# Reading an antibody interface on phage tail protein E

The target is phage tail protein E from Desulfovibrio: MEPIVIKLTVPLTHGAETITELRITRRPTAGDLRGVKISELTFDDIITVASRLVALPPSVLNTMDLSDFTELSGVIGAFFGSGQPTGMTL

The starting antibody Fv, numbered sequentially along each chain, is: VH: EVQLVQSGAEVKKPGESLKISCKASGYTSTPDFIGWVRQMPGKGLEWMGIILPYWSVARYSPSFQGQVTISADKSISTAYLQWSSLKASDTAMYYCARGKNLLSPYDYWGQGTLVTVSS VL: DIQMTQSPSSLSASVGDRVTITCQASQDVIFKLNWYQQKPGKAPKLLIYDADKLQTGVPSRFSGSGSGTDFTLTISSLQPEDIATYYCQQASFSFGITFGQGTKVEIK

Modelled complex:
């Protein structure tokens, strides 16, 4: 249906394109978590999941303004269920 | 302005089911998350979970996983909190609250729904 | 698990007094720290977000400070309408959301 749209406060550059918003068009699948340790999520793990969901390379997402990345992370964080071991870190 | 209007107070017996609601209004185009917070009589605030209604994606506090169901109907901008079998210990005030995402503060709150479960 | 411990659990102060409430996290991890006010019989209300940012419409006598595991809410000059219970709250990717146990503030 309608995508989740995150308006960027600082646009991204990908090749010749300027990106002013991120669009999450689907729920994550098991494949989106491939290589990701849910119990010990790292910054790189969050970038990995985010890049799969918004279809942008990690190298582009690594240039995000921190406030924009925090908003994206907050949206993605809802997909990780309860029952995970305590002590996971971002 | 965002407003959250919750369903009315409930008086129930142990073992009965219950579904309470939180209707959001005043939204524009930004998707909002709805959190559920329990406050037992004379006690503090306890986070139960959060839902993104548009996608029906919910995350539960470990303390409440399997104890309640958080759901939503995006067509009427309503989130729900549901018990299949109430216990006396479920007697509490239940608030819904809005945030932009999991990491955002709750900047709008519903008026609360008092649930009383007694034999 | 991350626990948020507030001190004191309750206090009484006179109108005009400076009031300080502390909140301590059980783990030194990255999280967002917010403060809420709940007046008797009312829903909670956001006061301070991101440790030190004042929410719109909140009087300037309220302020927040702190980082890491130790955070403080300050009321520079207590008013009668500030009778309430105050809660700190962490939000993090790893732990979701946790509230402190609350601090009840009363007027002498």
């Amino acid at each position: 249906m309608e995508p989740i749209v995150i308006k960027l406060t600082v646009p991204l550059t990908h090749g010749a394109e300027t990106i002013t918003e991120l669009r999450i068009t689907r729920r994550p699948t098991a494949g989106d978590l491939r290589g990701v340790k849910i119990s010990e999520l790292t910054f790189d793990d969050i970038i990995t999941v985010a890049s799969r969901l918004v279809a942008l390379p990690p190298s582009v997402l690594n240039t995000m303004d921190l406030s924009d990345f925090t908003e994206l992370s907050g949206v993605i964080g809802a997909f990780f269920g309860s029952g995970q071991p305590t002590g996971m870190t971002l | 302005e965002v407003q959250l209007v919750q369903s009315g107070a409930e008086v129930k017996k142990p073992g009965e089911s219950l579904k309470i609601s939180c209707k959001a209004s005043g939204y524009t185009s930004t998707p909002d998350f709805i959190g559920w917070v329990r406050q037992m009589p004379g006690k503090g605030l306890e986070w139960m979970g959060i839902i993104l209604p548009y996608w029906s994606v919910a995350r539960y506090s470990p303390s409440f996983q399997g104890q309640v169901t958080i759901s939503a109907d995006k067509s009427i901008s309503t989130a729900y909190l549901q018990w299949s079998s109430l216990k006396a210990s479920d007697t509490a005030m239940y608030y819904c609250a809005r945030g932009k995402n999991l990491l955002s503060p709750y900047d709008y709150w519903g008026q609360g729904t008092l649930v009383t479960v007694s034999s | 698990d991350i626990q948020m411990t507030q001190s004191p659990s309750s206090l009484s102060a006179s109108v005009g007094d400076r009031v300080t409430i502390t909140c301590q996290a059980s783990q030194d991890v990255i999280f967002k720290l917010n403060w809420y006010q709940q007046k008797p019989g009312k829903a909670p209300k956001l006061l301070i977000y991101d440790a030190d940012k004042l929410q719109t419409g909140v009087p300037s006598r309220f302020s927040g400070s702190g980082s890491g595991t130790d955070f403080t809410l300050t009321i520079s000059s207590l008013q009668p309408e500030d009778i309430a219970t105050y809660y700190c709250q962490q939000a993090s990717f790893s732990f979701g959301i946790t509230f402190g146990q609350g601090t009840k503030v009363e007027i002498k």

All structures and binding outcomes here are computed predictions, with no measured affinities behind them.

## The heavy-chain loops against the target helix

What happens when the starting design takes heavy-chain K100R, in CDR-H3?

Prediction: The variant is more likely to bind, by the model, and becomes the current lead, the base for further swaps. Lysine makes no lasting contact, whereas arginine forms a salt bridge with target E71, perhaps thanks to its longer reach. Heavy-chain N101 also gains a hydrogen bond to E71, although CDR-H2 loses contacts with target E2, R27 and the F80 backbone.

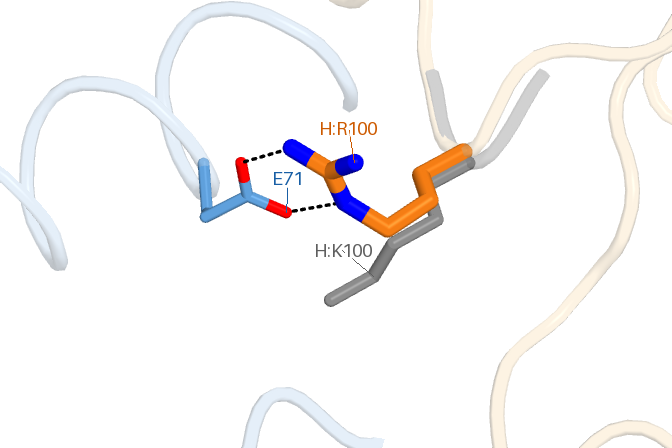
Heavy-chain K100R beside target E71, with the old side chain gray, the new one orange and the target blue. Only one of the repeated predictions is pictured each time, with dashes for its possible hydrogen bonds; some don't hold up in repeat predictions, and the text doesn't count them.

How does heavy-chain A58I, in CDR-H2, compare with that lead?

Prediction: The model finds it more likely to bind, so it joins K100R in the lead. Alanine only grazes target A78, G81 and S82, while I58 hydrogen-bonds to S82 through its backbone, so the branched side chain may act by shaping the loop. Heavy-chain Y54 regains target E2 and heavy-chain V57 meets target A78, while heavy-chain F33 loses target V75.

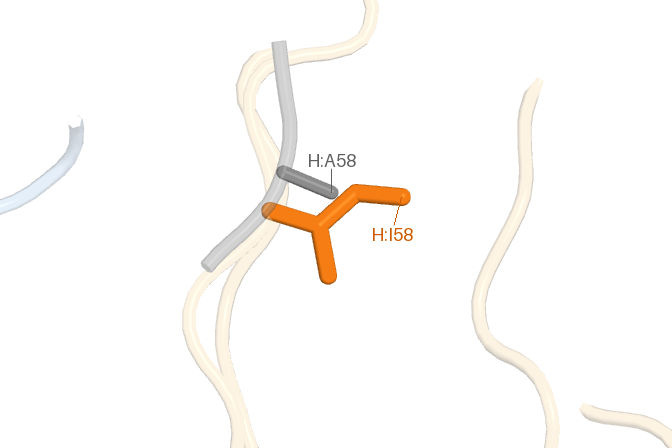
Heavy-chain A58I, with no target residue near enough to draw.

Can heavy-chain N101H serve in CDR-H3?

Prediction: It is far less likely to bind, by the model, and is dropped. Asparagine hydrogen-bonds to target E71 and rests against G74 and V75. With histidine, the model finds no reliable pose, possibly because a ring fits poorly so close to the helix.

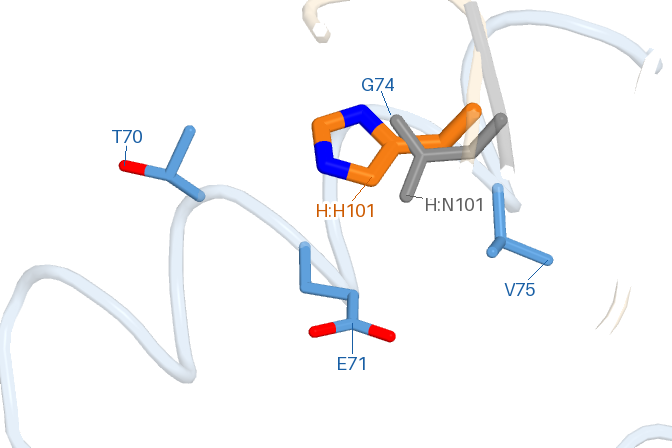
Heavy-chain N101H with target T70, E71, G74 and V75.

What about heavy-chain N101R?

Prediction: This too is far less likely to bind, and the lead stays. Arginine could in principle pair with target E71, but no dependable pose emerges. Asparagine's compact fit seems to matter more than complementary charge.

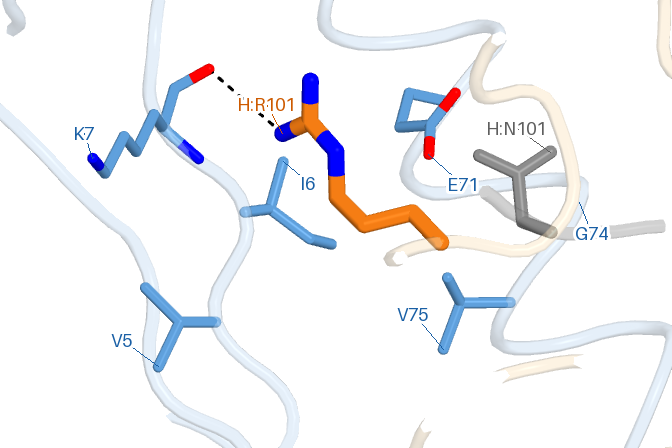
Heavy-chain N101R near target E71, G74 and V75.

What follows from combining heavy-chain F33E, R59H and N101R?

Prediction: The model rates binding far less likely, and none is kept. In the lead, F33 of CDR-H1 covers target A78, and R59 of CDR-H2 hydrogen-bonds to the backbone of target G77 and F80. The variant cannot be placed reliably, but N101R does that alone, so we learn little about its companions.

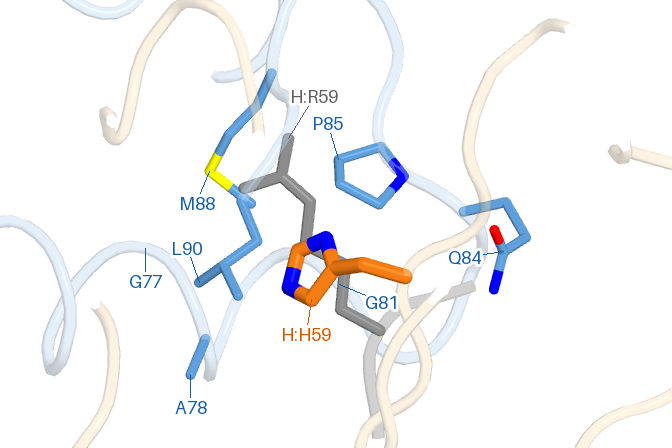
Heavy-chain R59H near target G77, A78 and G81.

And heavy-chain F33Q, R59F and N101G together?

Prediction: Binding is again far less likely, by the model, leaving the lead unchanged. Glutamine removes the ring over target A78, while phenylalanine and glycine lack the groups that hydrogen-bond to the target's G77, F80 and E71. The pose is uncertain, and any of these swaps could be responsible.

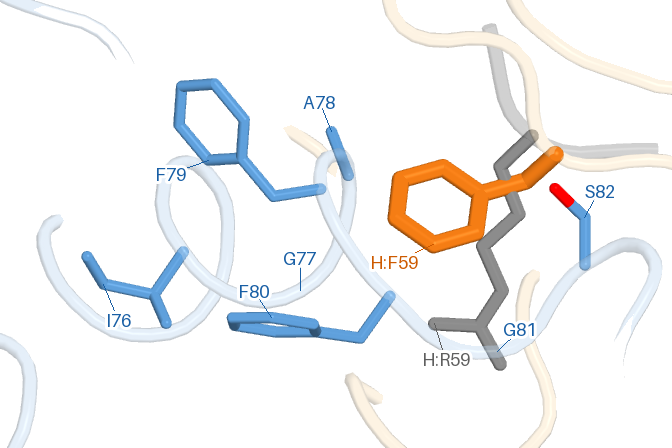
Heavy-chain R59F, laid onto the earlier pose, near target G77, A78 and F80.

## Both chains around the helix and its flanks

What does light-chain F93L do in CDR-L3?

Prediction: The variant is about as likely to bind, by the model, so F93 stays. Phenylalanine lies against target L41, I46, S73, I76, G77 and F80, while leucine keeps only I46 and S73. The lost contacts do not explain the level outcome, though a smaller hydrophobic side chain may suffice.

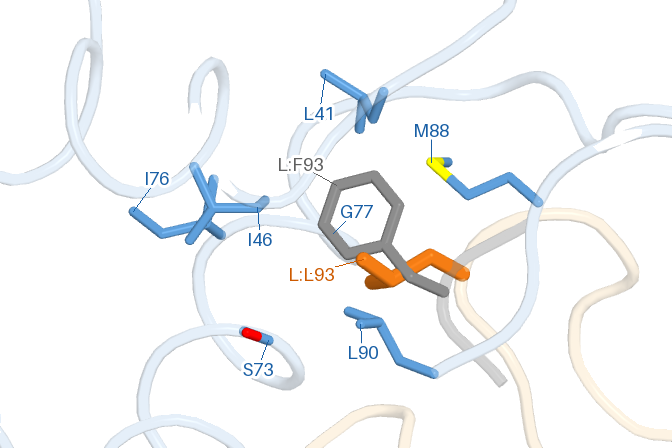
Light-chain F93L among target L41, I46, S73, I76 and G77.

How does heavy-chain R59G fare alone?

Prediction: The model makes it far less likely to bind, and it is discarded. Glycine cannot replace arginine's hydrogen bonds to the backbone of target G77 and F80, and no reliable pose remains. A long hydrogen-bond donor probably suits the exposed carbonyls where this helix ends.

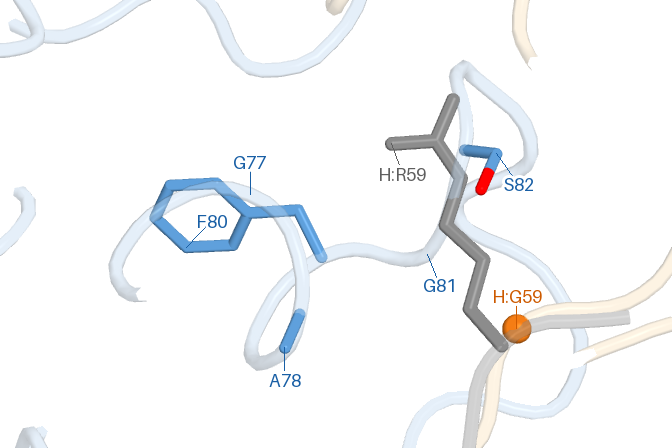
Heavy-chain R59G beside target G77, A78, F80, G81 and S82.

What if heavy-chain Y54R and L102S accompany light-chain K32L?

Prediction: This variant is far less likely to bind, by the model, and is set aside. In the lead, Y54 touches target M1 and E2, and K32 of CDR-L1 touches target T70. L102 of CDR-H3 lies over target G74 and G77, with a backbone-to-backbone hydrogen bond to G74. With no trustworthy new pose, the effects cannot be separated.

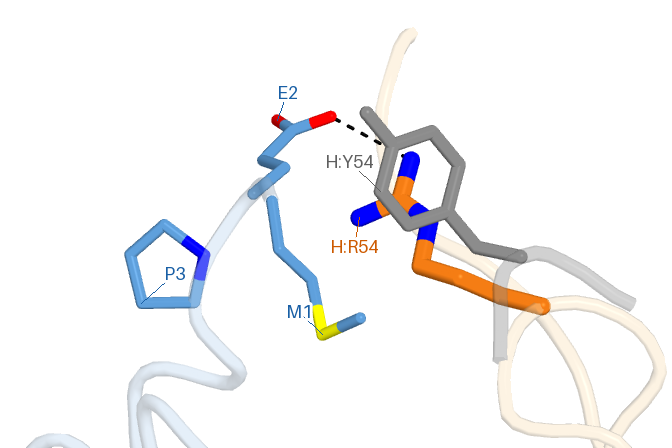
Heavy-chain Y54R beside target M1, E2 and P3.

Where do heavy-chain S56G and L102V, with light-chain F31Y, leave the design?

Prediction: It is far less likely to bind, so the lead holds. In the lead, S56 of CDR-H2 only brushes target R27, and F31 of CDR-L1 brushes target F43 and T70. The variant's placement is uncertain, and shortening the closely packed L102 is a plausible but unproven cause.

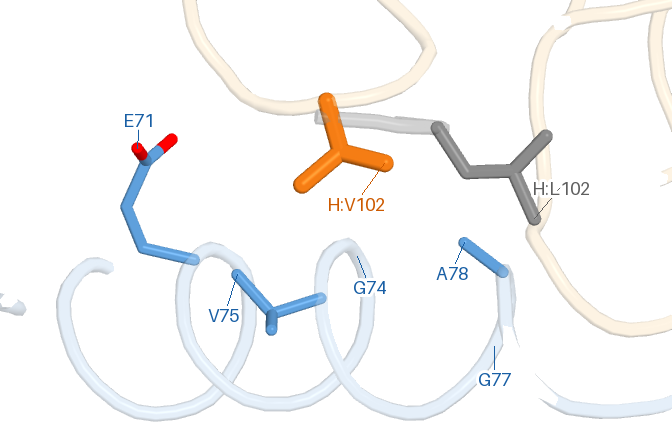
Heavy-chain L102V, laid onto the earlier pose, near target G74 and G77.

What does heavy-chain L102T do by itself?

Prediction: By the model, binding becomes far less likely, and leucine stays. No dependable pose is found. Target G74 and G77 have no side chains, leaving a flat patch that leucine can cover. Threonine, like serine and valine, may be too short.

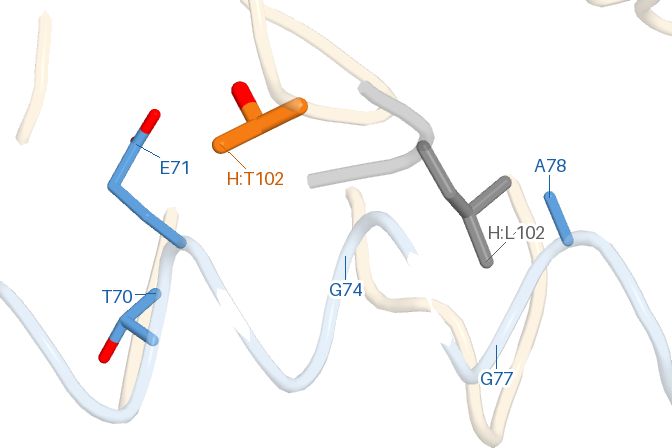
Heavy-chain L102T, laid onto the earlier pose, near target G74, G77 and A78.

How do heavy-chain P31W, S56A and N101S work together?

Prediction: The model judges the variant far less likely to bind, and it goes no further. Bulky tryptophan replaces the CDR-H1 proline touching target I4, alanine alters a marginal contact with target R27, and serine shortens the side chain reaching target E71. The pose is unresolved, as with every replacement of N101 so far, but no swap is isolated.

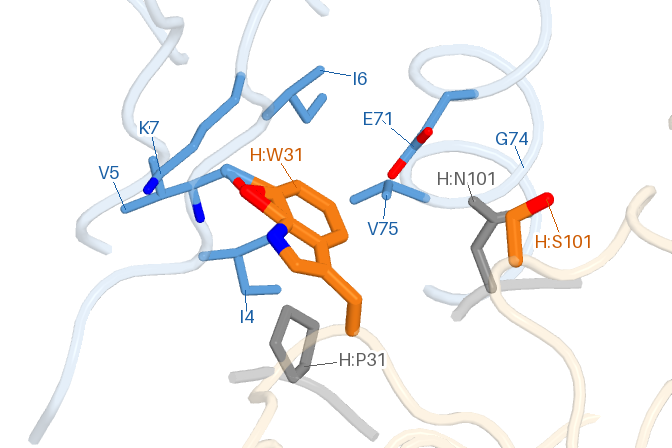
Heavy-chain P31W and N101S near target I4, E71, G74 and V75.

What comes of heavy-chain V57I with light-chain F31A and K32R?

Prediction: The variant is less likely to bind, by the model, and is not kept. I57 retains valine's contacts with target A78 and F79, A31 loses the faint touch on target F43 and T70, and R32 meets target E71 instead of T70. The antibody also sits differently, which obscures each swap's role.

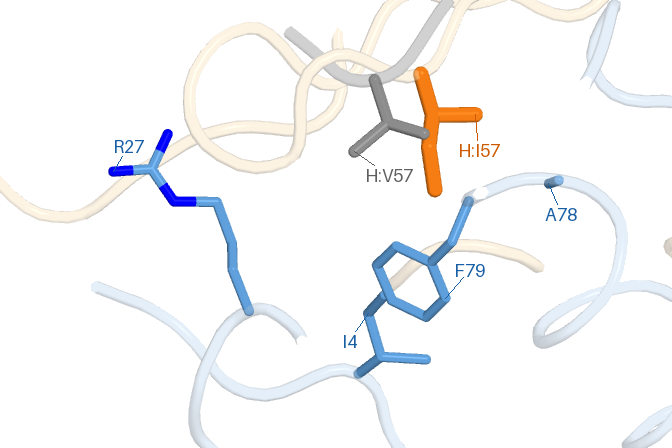
Heavy-chain V57I with target I4, R27, A78 and F79.

What about heavy-chain R59F and S104G plus light-chain F31H?

Prediction: The model finds binding far less likely, and the lead is unchanged. S104 of CDR-H3 only skims target E71, and F31 has similarly faint contacts. No reliable pose emerges, and losing R59's hydrogen bonds could suffice, as R59G suggests.

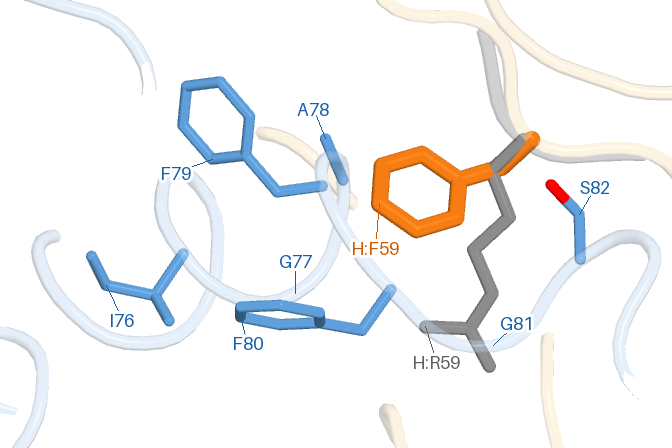
Heavy-chain R59F, laid onto the earlier pose, near target G77, F80 and G81.

## The edges of the interface

What happens with heavy-chain Y54S and light-chain A91V and S94N?

Prediction: This variant is far more likely to bind, by the model, and becomes the current lead. S54 gives up tyrosine's contacts with target M1 and E2, and position 91 makes no lasting contact before or after. In CDR-L3, N94 reaches where serine does not, touching target E40 and hydrogen-bonding to the L41 backbone. That may help, but the credit belongs to the swaps as a group.

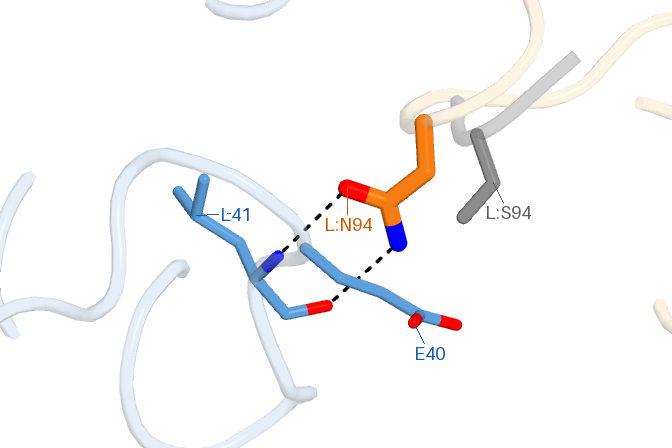
Light-chain S94N beside target E40 and L41.

How does light-chain F31Y fare on this lead?

Prediction: The model sees it as about equally likely to bind, so F31 remains. Phenylalanine now rests against target F43 and L66, whereas tyrosine only grazes F43 and T70. This hydrophobic edge appears to tolerate the added hydroxyl.

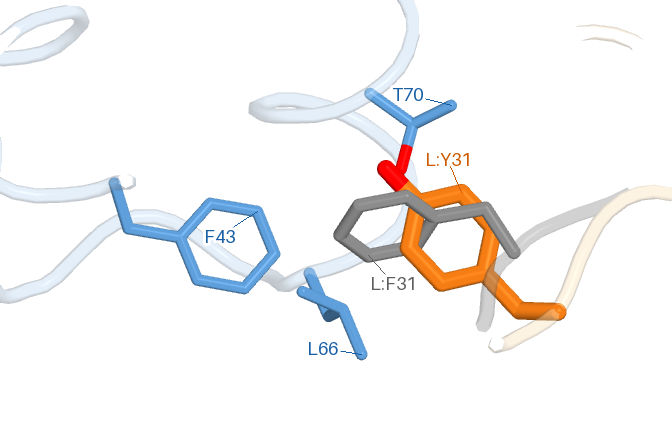
Light-chain F31Y with target F43, L66 and T70.

What if heavy-chain I58A and light-chain V91A and N94S restore their starting residues?

Prediction: The result is less likely to bind, by the model, and the lead stands. Position 58 now touches the target only lightly with either residue, position 91 still has no lasting contact, and S94 loses target E40 and L41. This fits a useful role for N94 without isolating it.

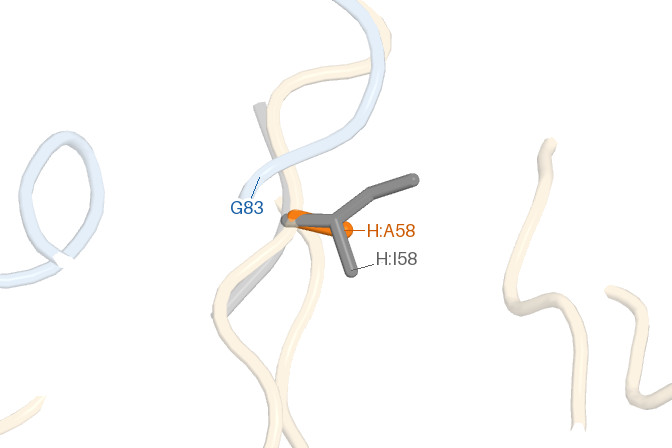
Heavy-chain I58A near target G83.

Does heavy-chain Y106F, in CDR-H3, change anything?

Prediction: Binding is about as likely as before, by the model, and Y106 is retained. Neither ring makes steady contact with the target, so the hydroxyl seems dispensable.

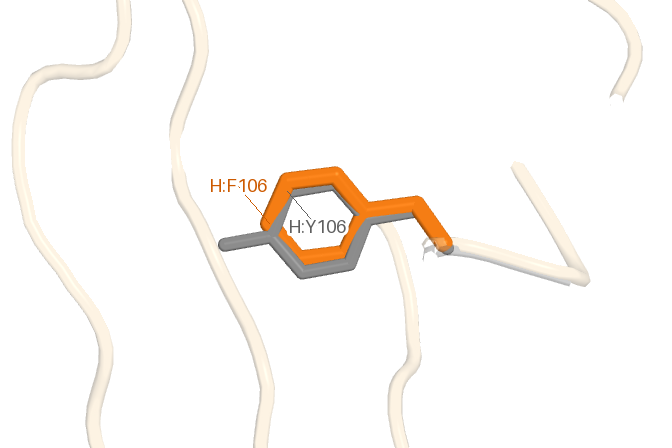
Heavy-chain Y106F, with no target residue near enough to draw.

## The whole interface

The best design carries heavy-chain Y54S, A58I and K100R with light-chain A91V and S94N. By the model, it has a confident interface and is far more likely to bind than the start.

Its sequence is: VH: EVQLVQSGAEVKKPGESLKISCKASGYTSTPDFIGWVRQMPGKGLEWMGIILPSWSVIRYSPSFQGQVTISADKSISTAYLQWSSLKASDTAMYYCARGRNLLSPYDYWGQGTLVTVSS VL: DIQMTQSPSSLSASVGDRVTITCQASQDVIFKLNWYQQKPGKAPKLLIYDADKLQTGVPSRFSGSGSGTDFTLTISSLQPEDIATYYCQQVSFNFGITFGQGTKVEIK

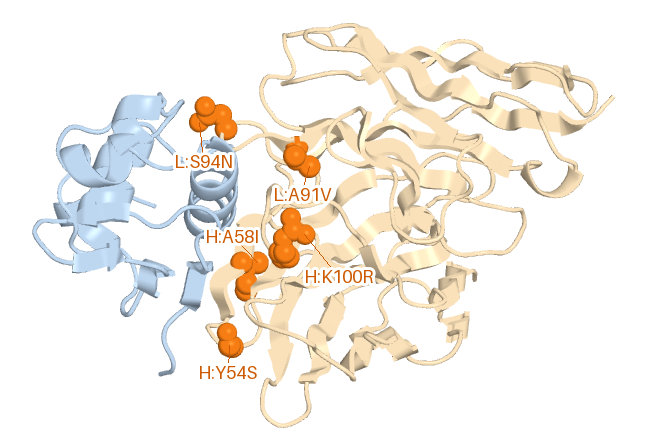
The final complex, with the target pale blue, the binder pale orange and changed side chains as orange spheres.

The predictions favor a close fit along the target helix from T70 to F79. On the heavy chain, that means arginine at 100 to pair with target E71, asparagine's compact amide at 101, leucine at 102 over target G74 and G77, and arginine at 59 to hydrogen-bond to the target backbone. Heavy-chain W55 also spreads across target I4 and I24 to R27, though no variant tests it.

On the light chain, the predictions accept phenylalanine or leucine at 93 and either phenylalanine or tyrosine at 31. They favor asparagine at 94, beside target L41, as part of a group of swaps. They disfavor bulkier residues at heavy-chain 101, shorter ones at 102, and any tested replacement of R59.